The target was a DUF5348 domain-containing protein from Peptococcaceae. Its binding site ran mostly along helices, where hydrophobic side chains lay among charged ones, and extended onto neighboring strands.

Target sequence: MTNVKKLINKEVNELTRMLETLKAKIEQIPLLYPYIDKSEGIEKAEIKKLIALCEGYFSDDLSVFTERVERLAKRRVEGNLLLKSNGRFSLDNNTREFTSGHKIEIFVEDKKHDDYGWQFGRVEHSEEFSGYYFFNESGIEHHKLTTGMKAAIRES

The starting design was an 87-residue minibinder with two helices joined by a loop.

Starting sequence: MTEEQKKILKLFEEIYEEAKKILEFLEEKFGPNPDKITFADLDLDPNAPDAGQLLKDVRRFYRRFQRTYRRFHRQLRRYQRYLRRNQ

Folding the sequences together gives this model.
Amino acid sequence: MTNVKKLINKEVNELTRMLETLKAKIEQIPLLYPYIDKSEGIEKAEIKKLIALCEGYFSDDLSVFTERVERLAKRRVEGNLLLKSNGRFSLDNNTREFTSGHKIEIFVEDKKHDDYGWQFGRVEHSEEFSGYYFFNESGIEHHKLTTGMKAAIRES
Amino acid sequence: MTEEQKKILKLFEEIYEEAKKILEFLEEKFGPNPDKITFADLDLDPNAPDAGQLLKDVRRFYRRFQRTYRRFHRQLRRYQRYLRRNQ
Repeated sequence: MTNVKKLINKEVNELTRMLETLKAKIEQIPLLYPYIDKSEGIEKAEIKKLIALCEGYFSDDLSVFTERVERLAKRRVEGNLLLKSNGRFSLDNNTREFTSGHKIEIFVEDKKHDDYGWQFGRVEHSEEFSGYYFFNESGIEHHKLTTGMKAAIRES
Repeated sequence: MTEEQKKILKLFEEIYEEAKKILEFLEEKFGPNPDKITFADLDLDPNAPDAGQLLKDVRRFYRRFQRTYRRFHRQLRRYQRYLRRNQ
């Protein structure tokens, strides 16, 4: 186990607990749907804007943050991507093969990118990239996976 | 207000109060400007693994949370005004 507890401090832990309380309140919104469905016109539009701010913005941002804190707390294994004969990628020091949805990190070496350095995301597959690619969850630019990229995974 | 409107308003006001507590916590611990949060504010060793990423994540969250909080507060006041005008 790495020393991940040294990274996650008291203030981040307290913030996480407060975010879970907010999340629990937001999760009560569906209990109101029968009442909201009875509303019409301008009132319904105003309520839907409140819902969007809660479910689309508060909830999304807190989920991204809390998931990232949880990932940073896990043991990190760093290596270079290796393309296997079956068309899947793994780290060169690990037998685990990546399929769509697998959480990984890559290091973007080109300083021209807004997303330079270590990026957090997942493996996905698309015709646009002609195979497996990195779906960037910490930035905006997605990257085709290639052999030799610096990459990392988190293990419990 | 109808009973339905009271329940809707009460829940959004409770959400507002929880969001306000979080913003007050962030302001108390890190100051009002997320872009000025430092490694020291988080009690992080700048050379520790992942310290830079955690700082980036805290700043990003705080910045986005401030923006959503202000939009939510404004929208909640709009709904409250609607209810007062249409009672």

All structures were modeled, and the effects on binding were computed estimates, untested by experiment. Each candidate was made from, and compared with, the best design so far, called the parent.

## Candidate 1: Q53L

Binder Q53, early in the second helix, rested against target F120. With Q53L, the binder's predicted hold on the target tightened.

Leucine kept that contact and also reached target L72, W118 and Q119. Nearby, binder P49 met target R76, binder D50 formed a salt bridge with the same arginine, and binder L54 touched target I8. A nonpolar side chain probably suited this partly aromatic patch better than a polar amide. This design became the parent.

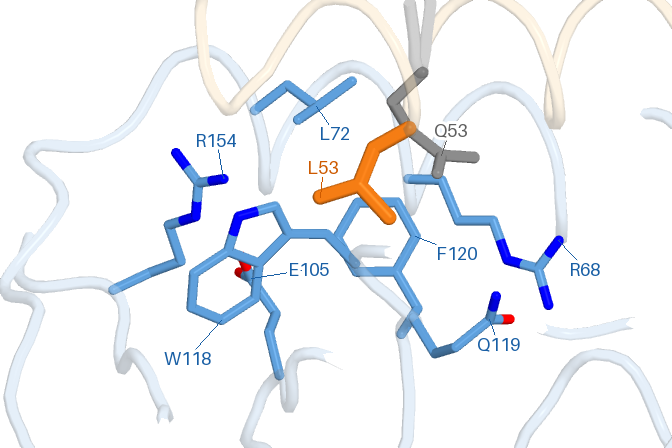
Q53L is shown near target L72, W118 and F120, with the old side chain gray, the new one orange and target residues blue. These views use one predicted model apiece and draw its polar contacts as dashes; the description keeps to bonds found in a majority of the models.

## Candidate 2: V58L

Binder V58, in the second helix, touched target F65. For the V58L variant, computed affinity stayed about level with the parent's.

Leucine met the same ring and found no new partner, so its extra carbon apparently added little. The parent was kept.

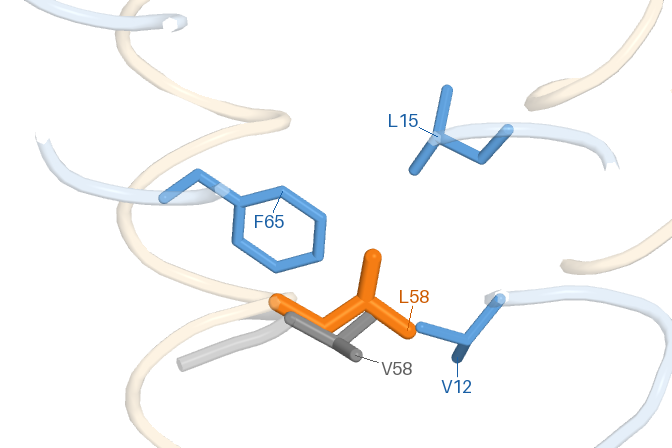
V58L is shown with target V12, L15 and F65.

## Candidate 3: L11I+F25M

In the first helix, binder L11 touched target Q28, I29 and L32, while binder F25 lay against target E11, E14, L15 and M18. The L11I+F25M mutant looked like a wash in the predictions.

Isoleucine lost target I29, and methionine kept only target L15 and M18. The remaining hydrophobic contacts may have been enough at both positions. Neither change was carried forward.

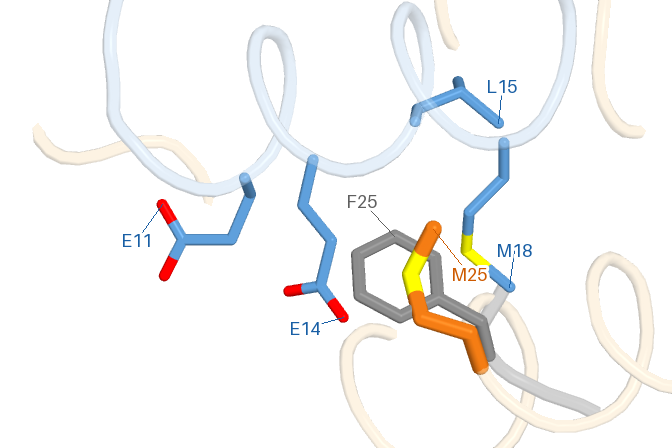
F25M is shown with target E11, E14, L15 and M18.

## Candidate 4: R64P+R78S

In the second helix, binder R64 formed a salt bridge with target D61, and binder R78 formed one with target E46 while lying near the like-charged target K49. With R64P+R78S, the modeled hold loosened.

Proline only grazed target D61, and serine made a hydrogen bond to target E46. Losing the salt bridges could explain the result, as could helix strain from proline, which lacks a backbone hydrogen bond donor. The two effects could not be separated, and both changes were dropped.

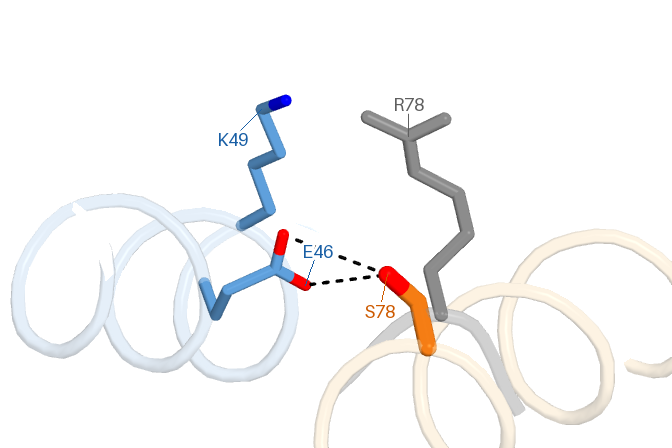
R78S is shown with target E46 and K49.

## Candidate 5: I15Y+D50F

Binder I15, in the first helix, sat among target K25, I26, I29 and C54. In the second, binder D50 touched target L72 and formed salt bridges with target R76 and R154, close to the acidic target E105. For I15Y+D50F, predicted affinity fell.

Tyrosine kept its neighbors and added a hydrogen bond to the backbone of target K25. Phenylalanine spread over target L72, E105, W118, Q119 and F120, but the salt bridges were gone. Their loss may have outweighed the new packing, or tyrosine may have crowded the first helix, which lost contacts elsewhere. The parent stayed.

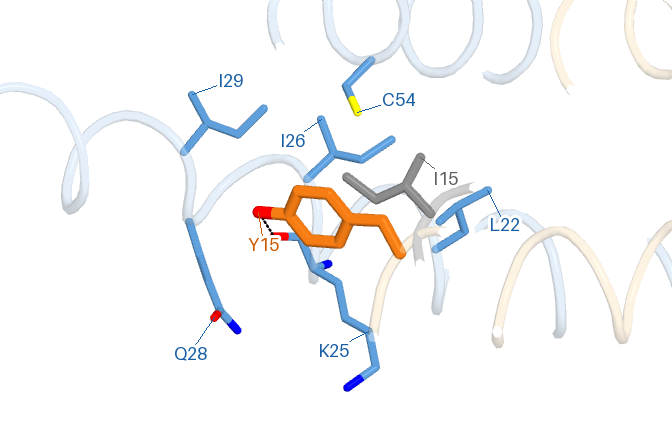
I15Y is shown with target K25, I26, I29 and C54.

## Candidate 6: F25M

Binder F25, whose ring lay against target E11, E14, L15 and M18, was now changed alone. In the model, F25M looked no better or worse than the parent.

Methionine gave up only target E11, suggesting that a flexible nonpolar chain could stand in for the ring. Phenylalanine was retained.

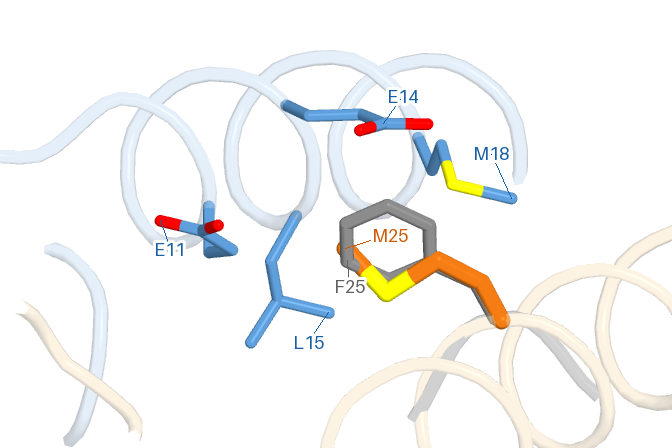
F25M alone is shown with target E11, E14, L15 and M18.

## Candidate 7: F65E

The binder's F65, midway along the second helix, pressed against target L22 and F58. With F65E, the predicted grip on the target weakened.

Glutamate still touched target F58 but lost target L22, and binder L54 and K56 also lost contacts. Placing a charge against this hydrophobic surface probably cost hydration without supplying an ionic partner. The change was discarded.

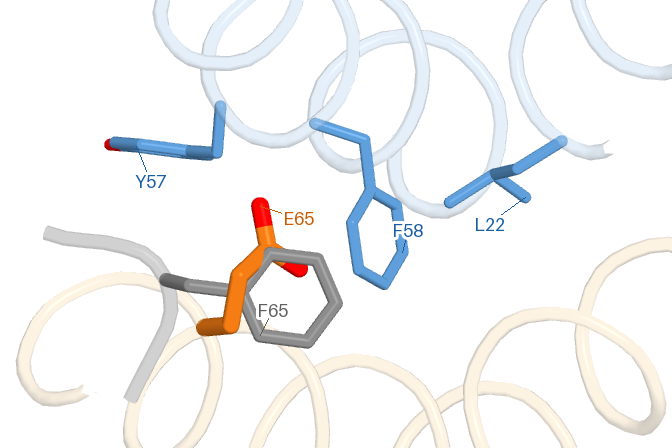
F65E is shown with target L22, Y57 and F58.

## Candidate 8: F65Y+T68M

Binder F65 spanned target L22 and F58, while binder T68, a helical turn away, touched target Y57 and F58. For F65Y+T68M, computed affinity dropped below the parent's.

Tyrosine lost target L22, as glutamate had, while methionine kept threonine's partners and added target D61. The tyrosine hydroxyl may have fitted poorly in a nonpolar spot, though methionine's bulk could also have been responsible. Neither change was kept.

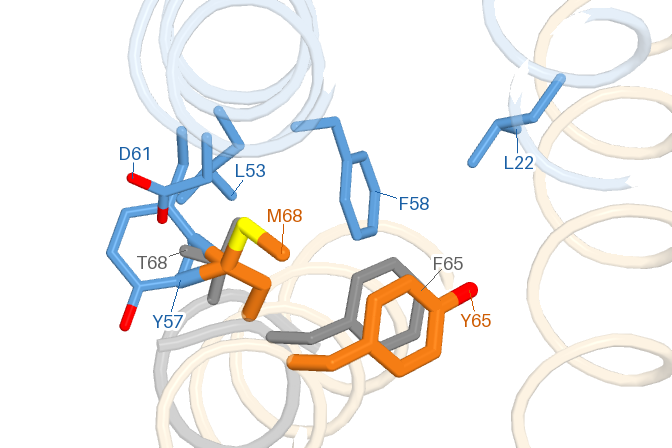
F65Y+T68M is shown with target L22, Y57, F58 and D61.

## Candidate 9: L11M

Binder L11 lay against target Q28, I29 and L32. The L11M mutant looked like a draw in the predictions.

Methionine reached the same residues, so it seemed a comparable way to cover that surface. The parent remained in place.

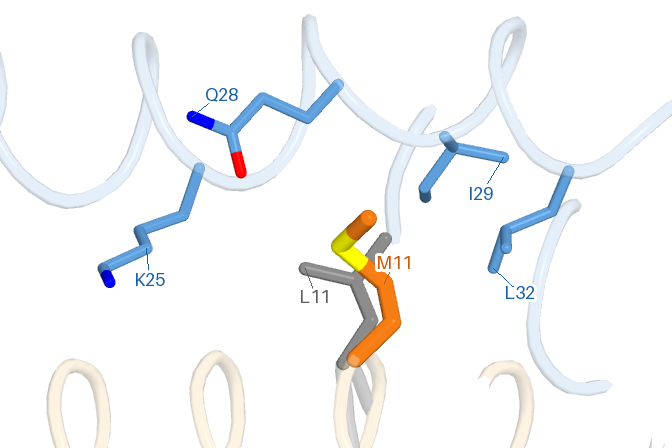
L11M is shown with target K25, Q28, I29 and L32.

## Candidate 10: L11V+L83V

Binder L11 touched target Q28, I29 and L32, whereas binder L83, late in the second helix, only brushed target E43. With L11V+L83V, the expected hold was essentially unchanged.

Binder V11 reached only target L32, and binder V83 had no lasting partner. Every side chain tried at position 11 kept target L32, hinting that its other contacts mattered little. Both leucines were retained.

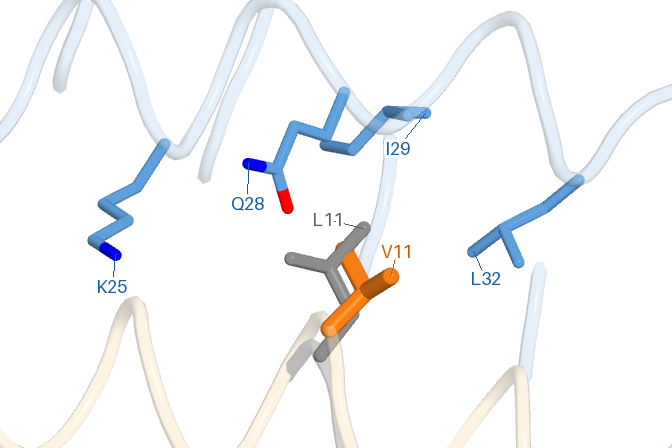
L11V is shown with target K25, Q28, I29 and L32.

## Candidate 11: P49A+T68E

Binder P49, in the loop, leaned on target R76, and binder T68 touched target Y57 and F58. For P49A+T68E, modeled affinity fell.

Alanine made only glancing contact with target R76, E78 and W118, and binder L53 and L54 lost some packing. Glutamate stayed against both aromatic rings. A looser loop or a charge on a nonpolar surface could each explain the decline. The pair was dropped.

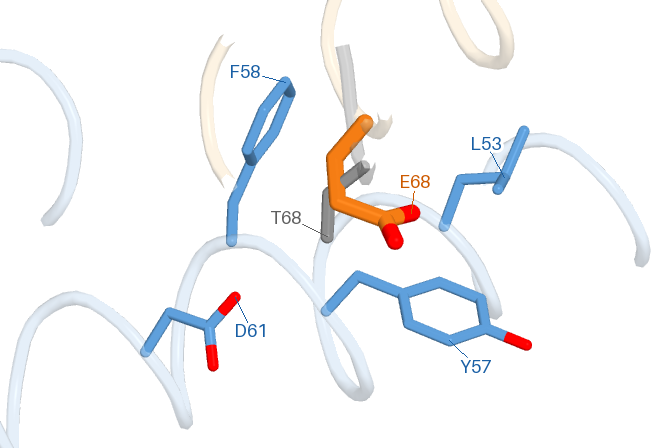
T68E is shown with target L53, Y57, F58 and D61.

## Candidate 12: I37V

Binder I37 sat in the loop without a consistent target partner. The I37V mutant looked like a wash in the model.

Valine did not engage the target either, which probably explained why removing a carbon mattered so little. The parent was kept.

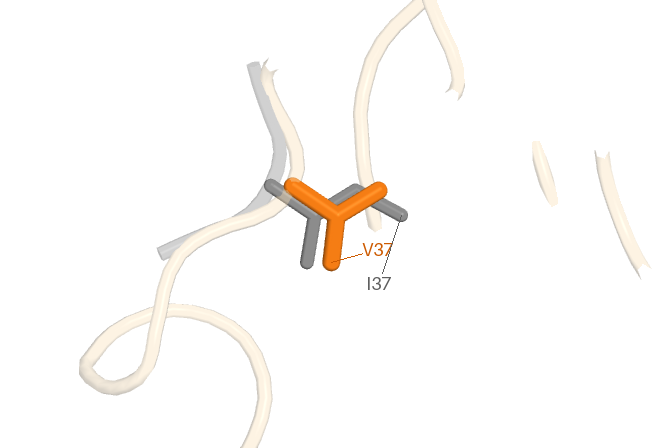
I37V is shown with no target residue near enough to draw.

## Candidate 13: F12E

Binder F12, in the first helix, nestled among target I29, L50, I51 and C54. With F12E, the predicted hold stayed about the same.

Glutamate kept only target L50, which binder L76 now also touched. The contacts did not explain why replacing a well-packed ring with a charge cost so little. The change was not adopted.

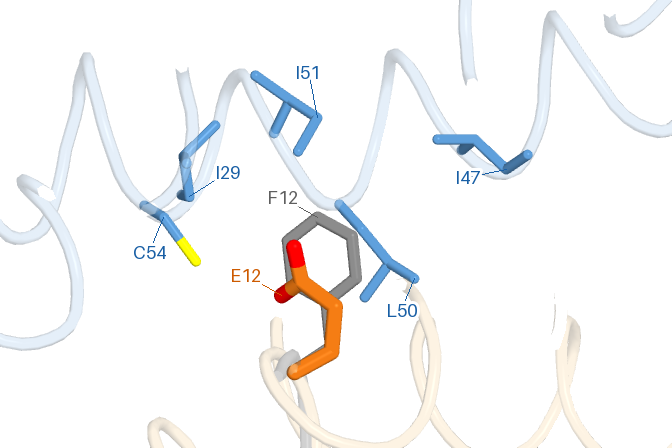
F12E is shown with target I29, L50, I51 and C54.

## Candidate 14: L53M+D57L

Binder L53 touched target L72, W118, Q119 and F120. One turn along, binder D57 lay against target F65 and formed a salt bridge with target R68. For L53M+D57L, predicted affinity rose above the parent's.

Methionine exchanged target Q119 for E105 and kept its other partners. Leucine gave up the salt bridge but still touched target F65 and R68, and added target V69. Covering those nonpolar residues and the arginine's carbon chain may have been worth more than the charge pair, although neither change was tested alone. This design became the parent.

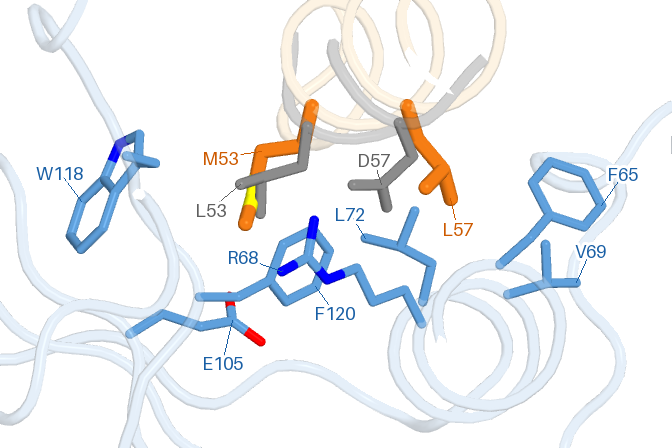
L53M+D57L is shown with target F65, R68, V69, L72, W118 and F120.

## Candidate 15: E18I+K56R

Binder E18, in the first helix, touched target T21 and L22, while binder K56, in the second, hydrogen-bonded to the backbone of target Y116. In the predictions, E18I+K56R looked about even with the parent.

Isoleucine added contact with target K25, and arginine bonded to the backbone of target W118 instead. The new interactions were apparently worth about as much as the old, and the parent stayed.

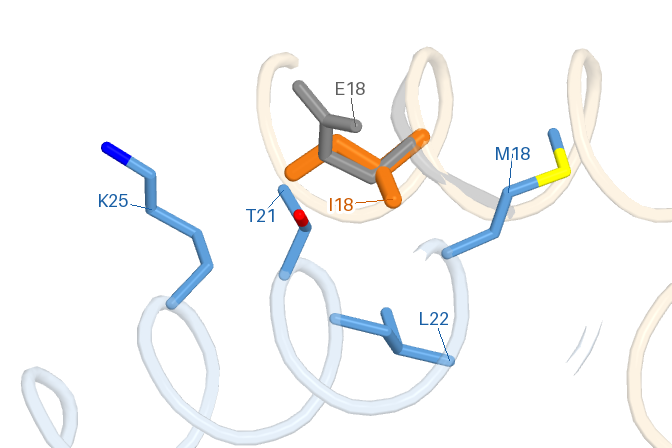
E18I is shown with target M18, T21, L22 and K25.

## What the predictions favored

The best design was candidate 14, which differed from the start by Q53M+D57L. It was predicted to bind better than the starting design, and its interface was modeled with confidence.

Final sequence: MTEEQKKILKLFEEIYEEAKKILEFLEEKFGPNPDKITFADLDLDPNAPDAGMLLKLVRRFYRRFQRTYRRFHRQLRRYQRYLRRNQ

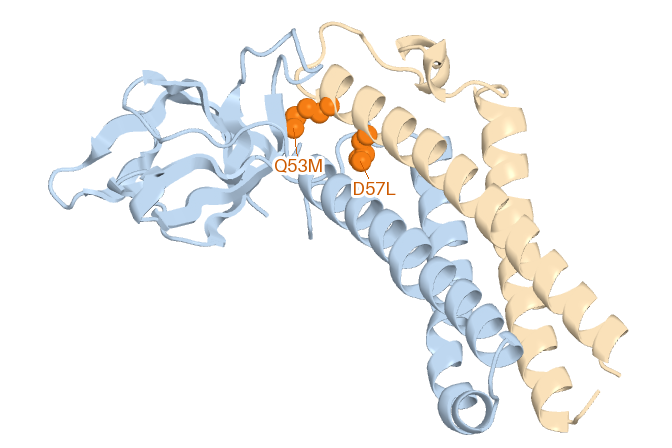
The final complex is shown with the target pale blue, the binder pale orange and the changed side chains, Q53M+D57L, as orange spheres.

The predictions favored nonpolar side chains early in the binder's second helix. Leucine at position 53 helped on its own, facing target L72, W118 and F120. Methionine there, combined with leucine at 57 against target F65, R68 and V69, did better still.

Binder position 65 was best left as phenylalanine against target L22 and F58. Evidence from paired changes also supported keeping the binder's compact I15 and T68, its loop residue P49, and the salt bridges made by its D50, R64 and R78. Binder I8, I22, F61, F72 and Y79 supplied further hydrophobic packing but were never varied. Positions 11, 25 and 58 accepted other nonpolar residues without gain, and position 12 even tolerated glutamate.

The clearest thing to avoid was a negative charge at binder position 65. Proline at 64, serine at 78, alanine at 49, aromatic rings at 15 or 50, tyrosine at 65, and methionine or glutamate at 68 were also suspect, though each appeared only within a pair predicted to weaken binding.